# A nanobody interface with the beta-lactamase of Campylobacter pinnipediorum

Target beta-lactamase: MKFFYFLFFILLSLFANDDELLKEAQNAYKNYDCAKAEKLYKQLANKNNPDAIFTYAWLLEKGECVKRDYAEARKYYELGIKSDDVNVQKLSNYRLGLLLIANRGGDEDESNRVLSLWGTAERLGYFQASLAIGMLYLRGNIVEQNDKLAREYFNRACDNDIKEACTIISNLKIK

Starting nanobody (VHH): EVQLVESGGGVVQPGGSLRLSCVASRILSGFTPMAWYRQTPGNQRDWLATIYPFFFPVYADSVKGRFTVSRDNAKNTVYLQMNSLRPEDTALYYCRDEDEGYWGQGTLVTVSS

Predicted structure:
Amino acid sequence: MKFFYFLFFILLSLFANDDELLKEAQNAYKNYDCAKAEKLYKQLANKNNPDAIFTYAWLLEKGECVKRDYAEARKYYELGIKSDDVNVQKLSNYRLGLLLIANRGGDEDESNRVLSLWGTAERLGYFQASLAIGMLYLRGNIVEQNDKLAREYFNRACDNDIKEACTIISNLKIK
Amino acid sequence: EVQLVESGGGVVQPGGSLRLSCVASRILSGFTPMAWYRQTPGNQRDWLATIYPFFFPVYADSVKGRFTVSRDNAKNTVYLQMNSLRPEDTALYYCRDEDEGYWGQGTLVTVSS
Repeated sequence: MKFFYFLFFILLSLFANDDELLKEAQNAYKNYDCAKAEKLYKQLANKNNPDAIFTYAWLLEKGECVKRDYAEARKYYELGIKSDDVNVQKLSNYRLGLLLIANRGGDEDESNRVLSLWGTAERLGYFQASLAIGMLYLRGNIVEQNDKLAREYFNRACDNDIKEACTIISNLKIK
Repeated sequence: EVQLVESGGGVVQPGGSLRLSCVASRILSGFTPMAWYRQTPGNQRDWLATIYPFFFPVYADSVKGRFTVSRDNAKNTVYLQMNSLRPEDTALYYCRDEDEGYWGQGTLVTVSS
């Protein structure tokens, strides 16, 4: 093989290793090898691997295998909402909204952003976000209270297999 | 993968109390809604209560005022305090991670004289 083809093959092998590193990170996490899991997920997240971006943010939010850090989790979820991977995008929109509503990892005044993030997650097919939006309108401390909107969002969640939303509608007398 | 393990079930007389615990095998996010369900033979699982990180707990009418859900994030544990138990509360009780959809194995509660 000519020298240039050999170098080109080496470069291709370096790119192919990201899928192998992701499997290795997943196995390390499964087997409680936290030092290895943290190292590999962080490395892959910083290389823009979509699954690693989401997973590393989620580990930072939980404080599992990594020290809990809501500000750092927020940074990686912010990358995830820009991902081309639809699953990473929708889940990152949902999780980021949870951090913001709890006033974790950022500025306090982001209530309007929560609705936008969860609206995006719902539009991408994450109907747990429909339930969460319904709760915001039912409670009324983040947004103006609105029983009609709460019911509409709970109905959308219920109609999309979020069975808890169906039960909430039936047990709560929402106008 | 998360495993949820319920405990604290047993036999109790009508009017008695039990406290159920649900411990996760992995650390749960403090922002994960956690729920309790119960199941009698031949029936679907019935939702009982959900504890939310940003909202007051929500209860089914059948248990409102008698059951209290609570959470200890430091112990990675969710509780169900069950008071004024009735024979119809006899069931297998499950906790559930409402974000990821993981179920526990269940703990049996029997309310009988």

The site was largely helical, running from target Y29 and Y32, past E61 and R95, across nonpolar L98 and M135, to R139 and E164. Both chains are numbered sequentially, without an antibody scheme. All structures and outcomes were computed, and none was measured experimentally. Each variant was compared with the reference, the best design up to that point.

## CDR3 and the neighboring loops

The first substitution, D99F, replaced a CDR3 aspartate that formed a salt bridge with target R95 and a hydrogen bond with Y94. Predicted affinity was far lower. The variant could not be placed reliably, plausibly because phenylalanine can supply neither interaction.

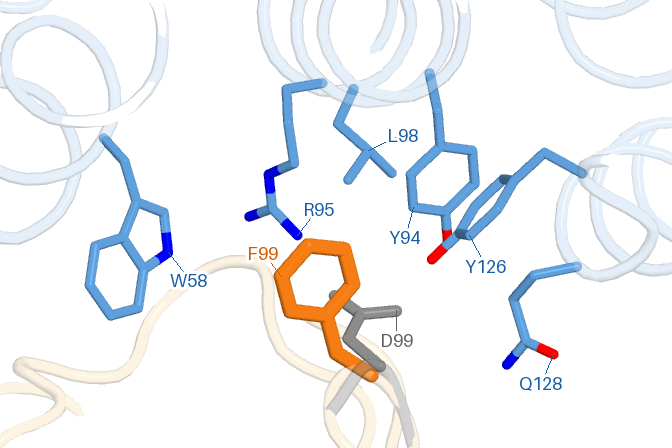
D99F overlaid on the earlier pose near target Y94 and R95, with the old side chain gray, the new orange and target residues blue. Only one of the repeated predictions is pictured each time, with dashes for its possible hydrogen bonds; the discussion ignores those that don't recur across predictions.

G30D and F54P were made together. Binder G30 had no stable contact, while F54 lay against target L98 and I101 and hydrogen-bonded to R139 through its backbone. The pair came out ahead in the prediction and became the reference. D30 formed a salt bridge with target R68 and a hydrogen bond with Y70, whereas P54 only grazed R139. The added charge pairing may have helped, although this variant did not separate the substitutions.

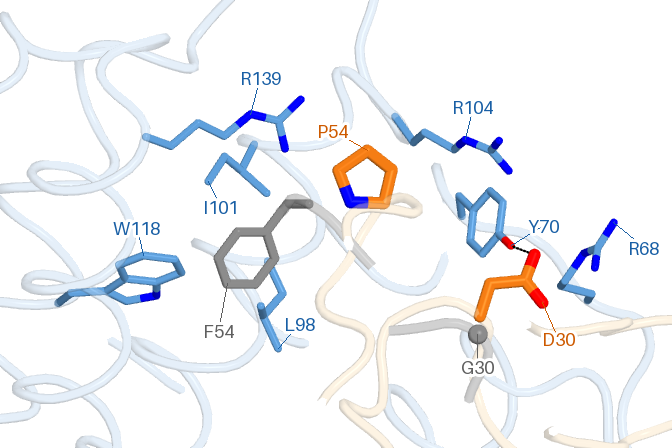
G30D and F54P with target R68, Y70, L98, I101 and R139.

P53G removed a CDR2 proline resting on target L98. It was computed to be strongly unfavorable. No dependable pose emerged, and glycine may have both lost the packing and loosened the loop.

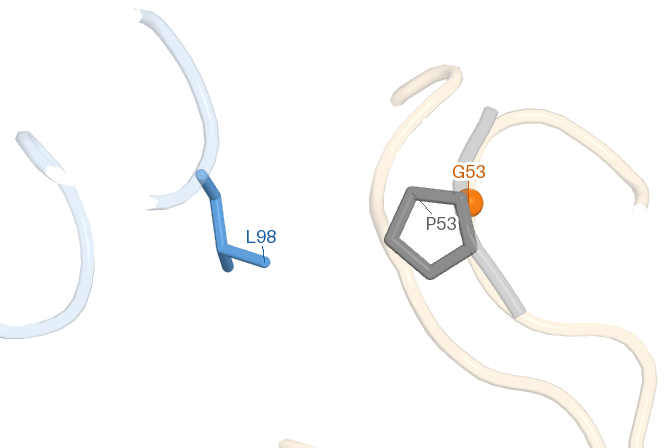
P53G overlaid on the earlier pose beside target L98.

R26G was combined with D99S. Binder R26 had hydrogen-bonded to target Y29, packed against Y32 and paired with E64, while D99 engaged Y94 and R95. The combination was predicted to diminish binding sharply. Its placement was uncertain, and the loss of either charged side chain could have been responsible.

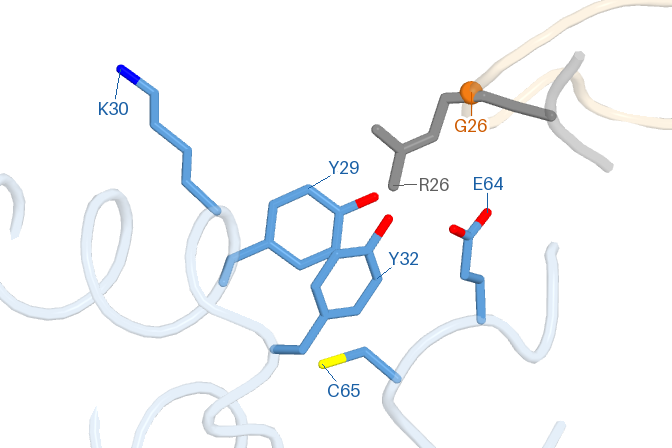
R26G with target Y29, Y32 and E64.

## Around target M135, Y94 and E61

V58T put a hydroxyl in place of a methyl group on a CDR2 valine that contacted target M135. The variant fell far behind in the prediction. It had no trustworthy pose to explain so large an effect, though polarity may suit this nonpolar contact poorly.

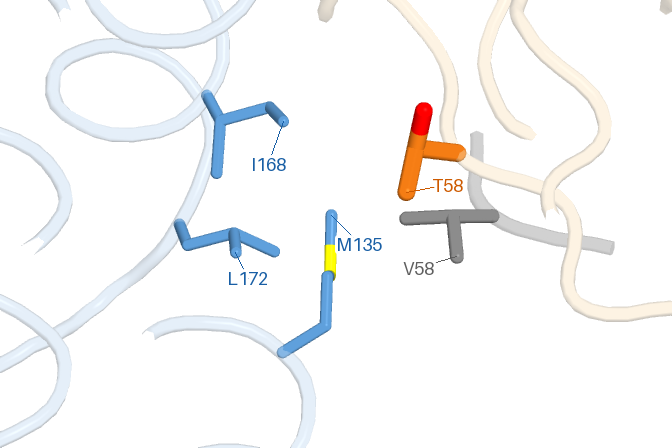
V58T with target M135, I168 and L172.

In CDR1, P33W replaced a proline that only brushed target Y94. Predicted affinity was higher, and the substitution was carried forward. W33 packed against target A132 and M135, suggesting that the large indole filled space beyond proline's reach. Elsewhere, binder I27 regained a backbone hydrogen bond to target K62, while binder S29 lost its bond to target R95.

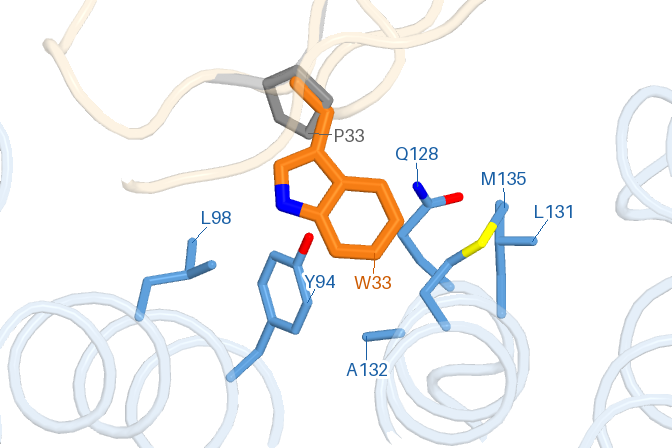
P33W with target Y94, A132 and M135.

Y52R and D99N changed a binder tyrosine without a persistent contact and the aspartate facing target Y94 and R95. Together they were computed to be highly unfavorable. No reliable complex resulted. Asparagine keeps aspartate's shape but cannot form its salt bridge, a possible cause, although the new arginine may also have interfered.

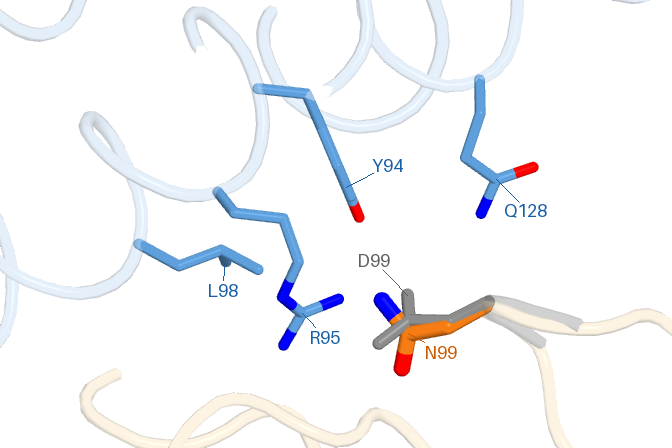
D99N overlaid on the earlier pose near target Y94 and R95.

S29H was paired with V58T. Binder S29 had hydrogen-bonded to target E61, and V58 now lightly touched M135, L138 and L172. Predicted affinity dropped steeply, and the pose was unresolved. Because V58T had already fared badly alone, the histidine's own effect remained unknown.

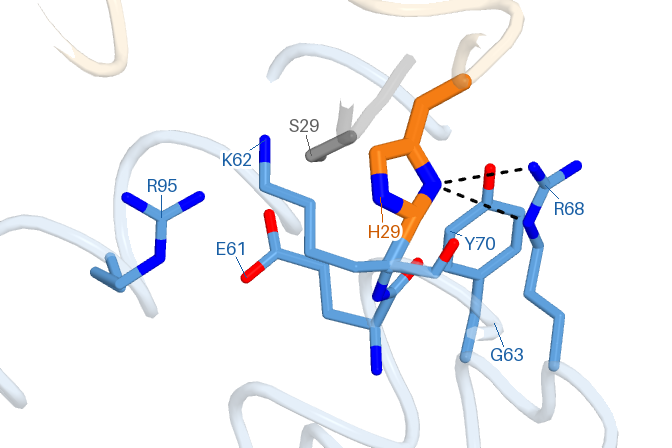
S29H with target E61, K62 and R95.

R26E and F31W both altered CDR1, where R26 paired with target E64 and F31 nestled among E61, Y70, L99, A102 and R104. This variant came out far behind in the prediction and had no convincing placement. Repulsion from target E64, crowding by tryptophan, or both could account for that.

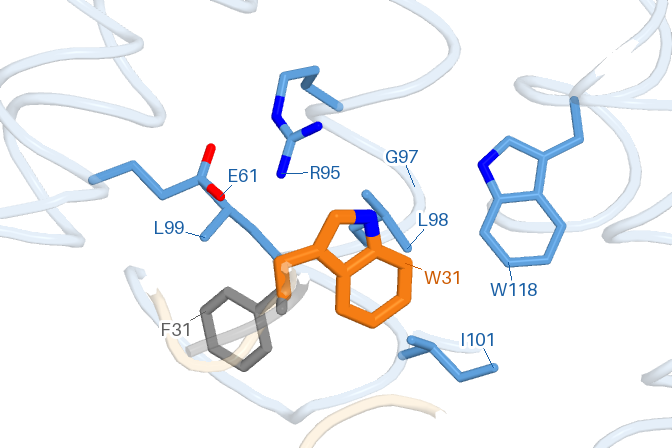
F31W overlaid on the earlier pose near target E61, L98 and L99.

## CDR2 beside target R139 and I101

F56D replaced a binder phenylalanine that leaned against target R139. It was predicted to boost binding greatly and became part of the reference. D56 formed a salt bridge with R139, whose positive charge was probably better matched by a carboxylate. The pose also shifted: binder R26 gained a hydrogen bond to the backbone of target K30, and binder S29 recovered its bond to target R95, while binder F31 and W33 gave up some packing. The benefit may therefore have extended beyond the new ion pair.

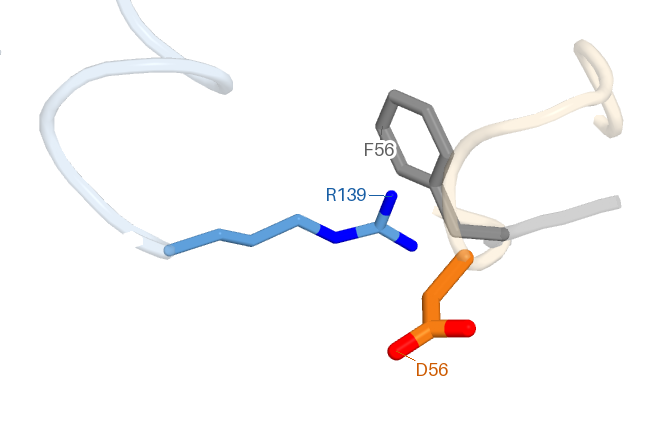
F56D beside target R139, with the old binder overlaid on the new pose.

P54F restored the original phenylalanine where proline skimmed target L98, I101 and R139. Predicted affinity was lower. F54 packed against target I101 and A102, but the binder moved, and its R26, S29 and D30 lost polar links to target K30, R95 and R104, respectively. The local packing apparently did not repay the cost to CDR1.

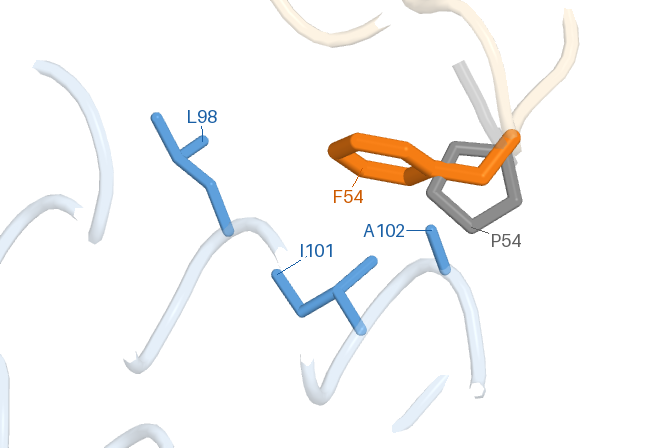
P54F near target L98, I101 and A102, with the old binder overlaid on the new pose.

## Contacts around target R95 and L98

D99F was tried again in the current reference, where D99 still paired with target R95. It was computed to be very unfavorable. In a shifted pose, F99 contacted target L91 and Y126, while binder W33 parted from target I162 and E164. The new nonpolar contacts seemed a poor exchange for the salt bridge and tryptophan packing.

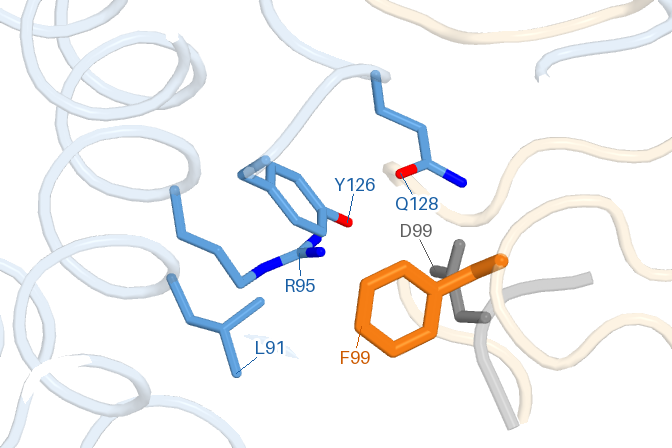
D99F with target L91, R95 and Y126.

S29A removed the binder hydroxyl that hydrogen-bonded to target E61 and R95. The variant came out behind in the prediction. A29 rested against target K62 instead, a contact that probably could not replace serine's bonds to those charged neighbors.

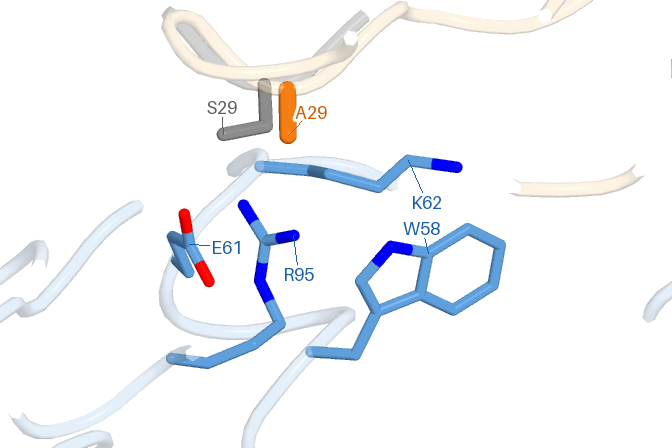
S29A with target E61, K62 and R95.

P54F and F55W enlarged adjacent CDR2 residues. P54 had only glancing contacts, while F55 sat against target W118, A132 and M135. The pair was predicted to diminish binding. F54 met target L98, I101 and A102, and W55 lay along M135 and R139 with a hydrogen bond to N141. As with P54F alone, CDR1 lost links to target R95 and R104, so the tryptophan was not necessarily at fault.

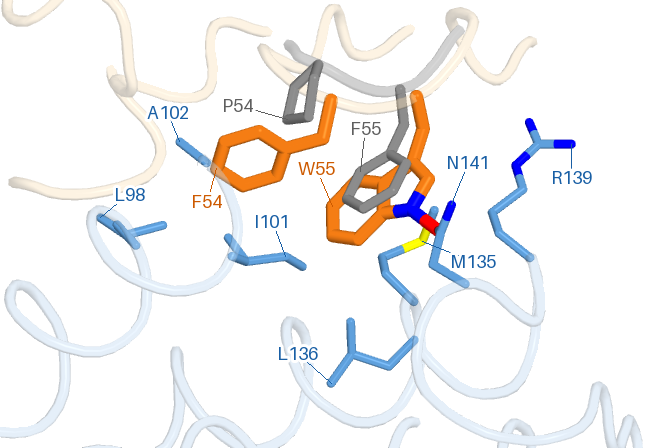
P54F and F55W near target I101, M135 and N141, with the old binder overlaid on the new pose.

P53K introduced lysine for a binder proline by then in marginal contact with target L98. Predicted affinity was much lower, and no pose could be assigned with confidence. So light a contact hardly explained the result. Since glycine had also fared badly here, proline's restraint of the loop was the likelier requirement.

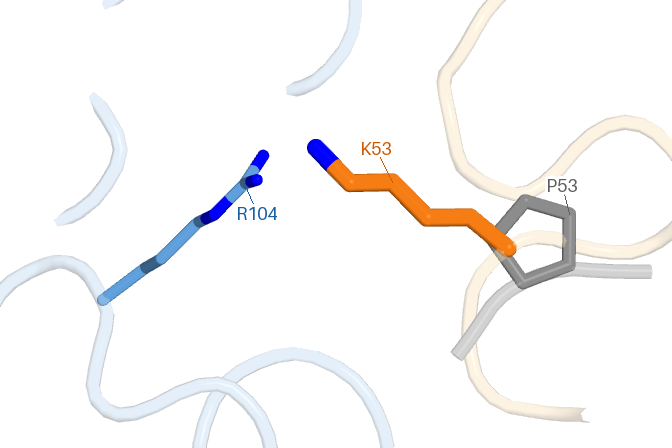
P53K overlaid on the earlier pose near target R104.

P54F was then combined with D99F, replacing the proline near target L98 and I101 and the aspartate paired with R95. The variant finished far behind in the prediction. F54 packed against target L98 and I101, and F99 against L91 and R95, but binder W33 lost contacts with target Y94, I162 and E164. Each substitution had been unfavorable alone, and added aromatic surface again seemed unable to replace polar pairing.

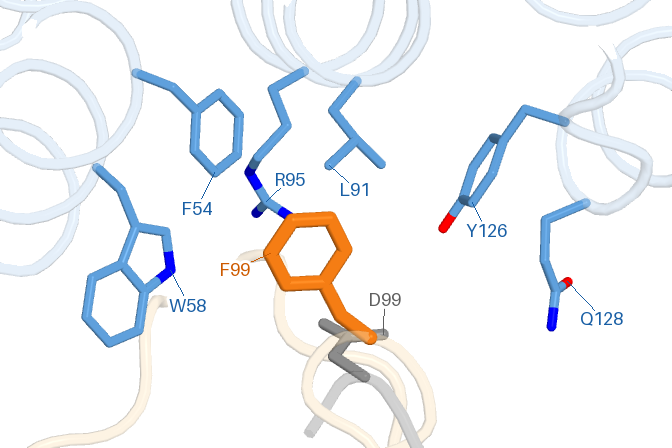
D99F with target L91, R95, Y126 and Q128.

## The interface as a whole

The best design carried G30D, P33W, F54P and F56D. It had a confidently modelled interface and far higher predicted affinity than the starting nanobody.

Final sequence: EVQLVESGGGVVQPGGSLRLSCVASRILSDFTWMAWYRQTPGNQRDWLATIYPPFDPVYADSVKGRFTVSRDNAKNTVYLQMNSLRPEDTALYYCRDEDEGYWGQGTLVTVSS

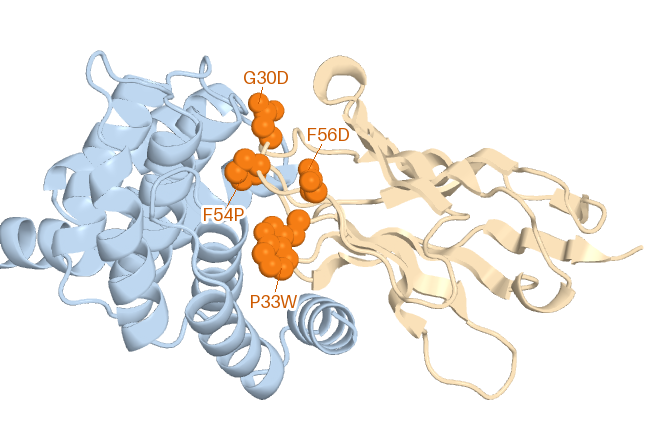
The final complex, with the target pale blue, the binder pale orange and the substituted side chains as orange spheres.

The predictions favored acidic binder residues opposite the target's arginines: D30 with R68 and R104, D56 with R139, and D99 with R95. They also favored a small hydroxyl at binder position 29, between target E61 and R95. Binder R26 complemented target E64, although it was never changed alone.

Aromatic bulk was favored selectively. Binder W33 ultimately hydrogen-bonded to target Y94 and packed against Q128, L131, I162 and E164, while the retained binder F31 and F55 covered the surfaces around target L98 and M135. In CDR2, the predictions preferred proline at 53 and 54 and valine at 58. They argued against removing the charge at binder position 99, replacing P53, making 58 polar, or adding a ring at 54, where extra packing came at the expense of CDR1's polar contacts.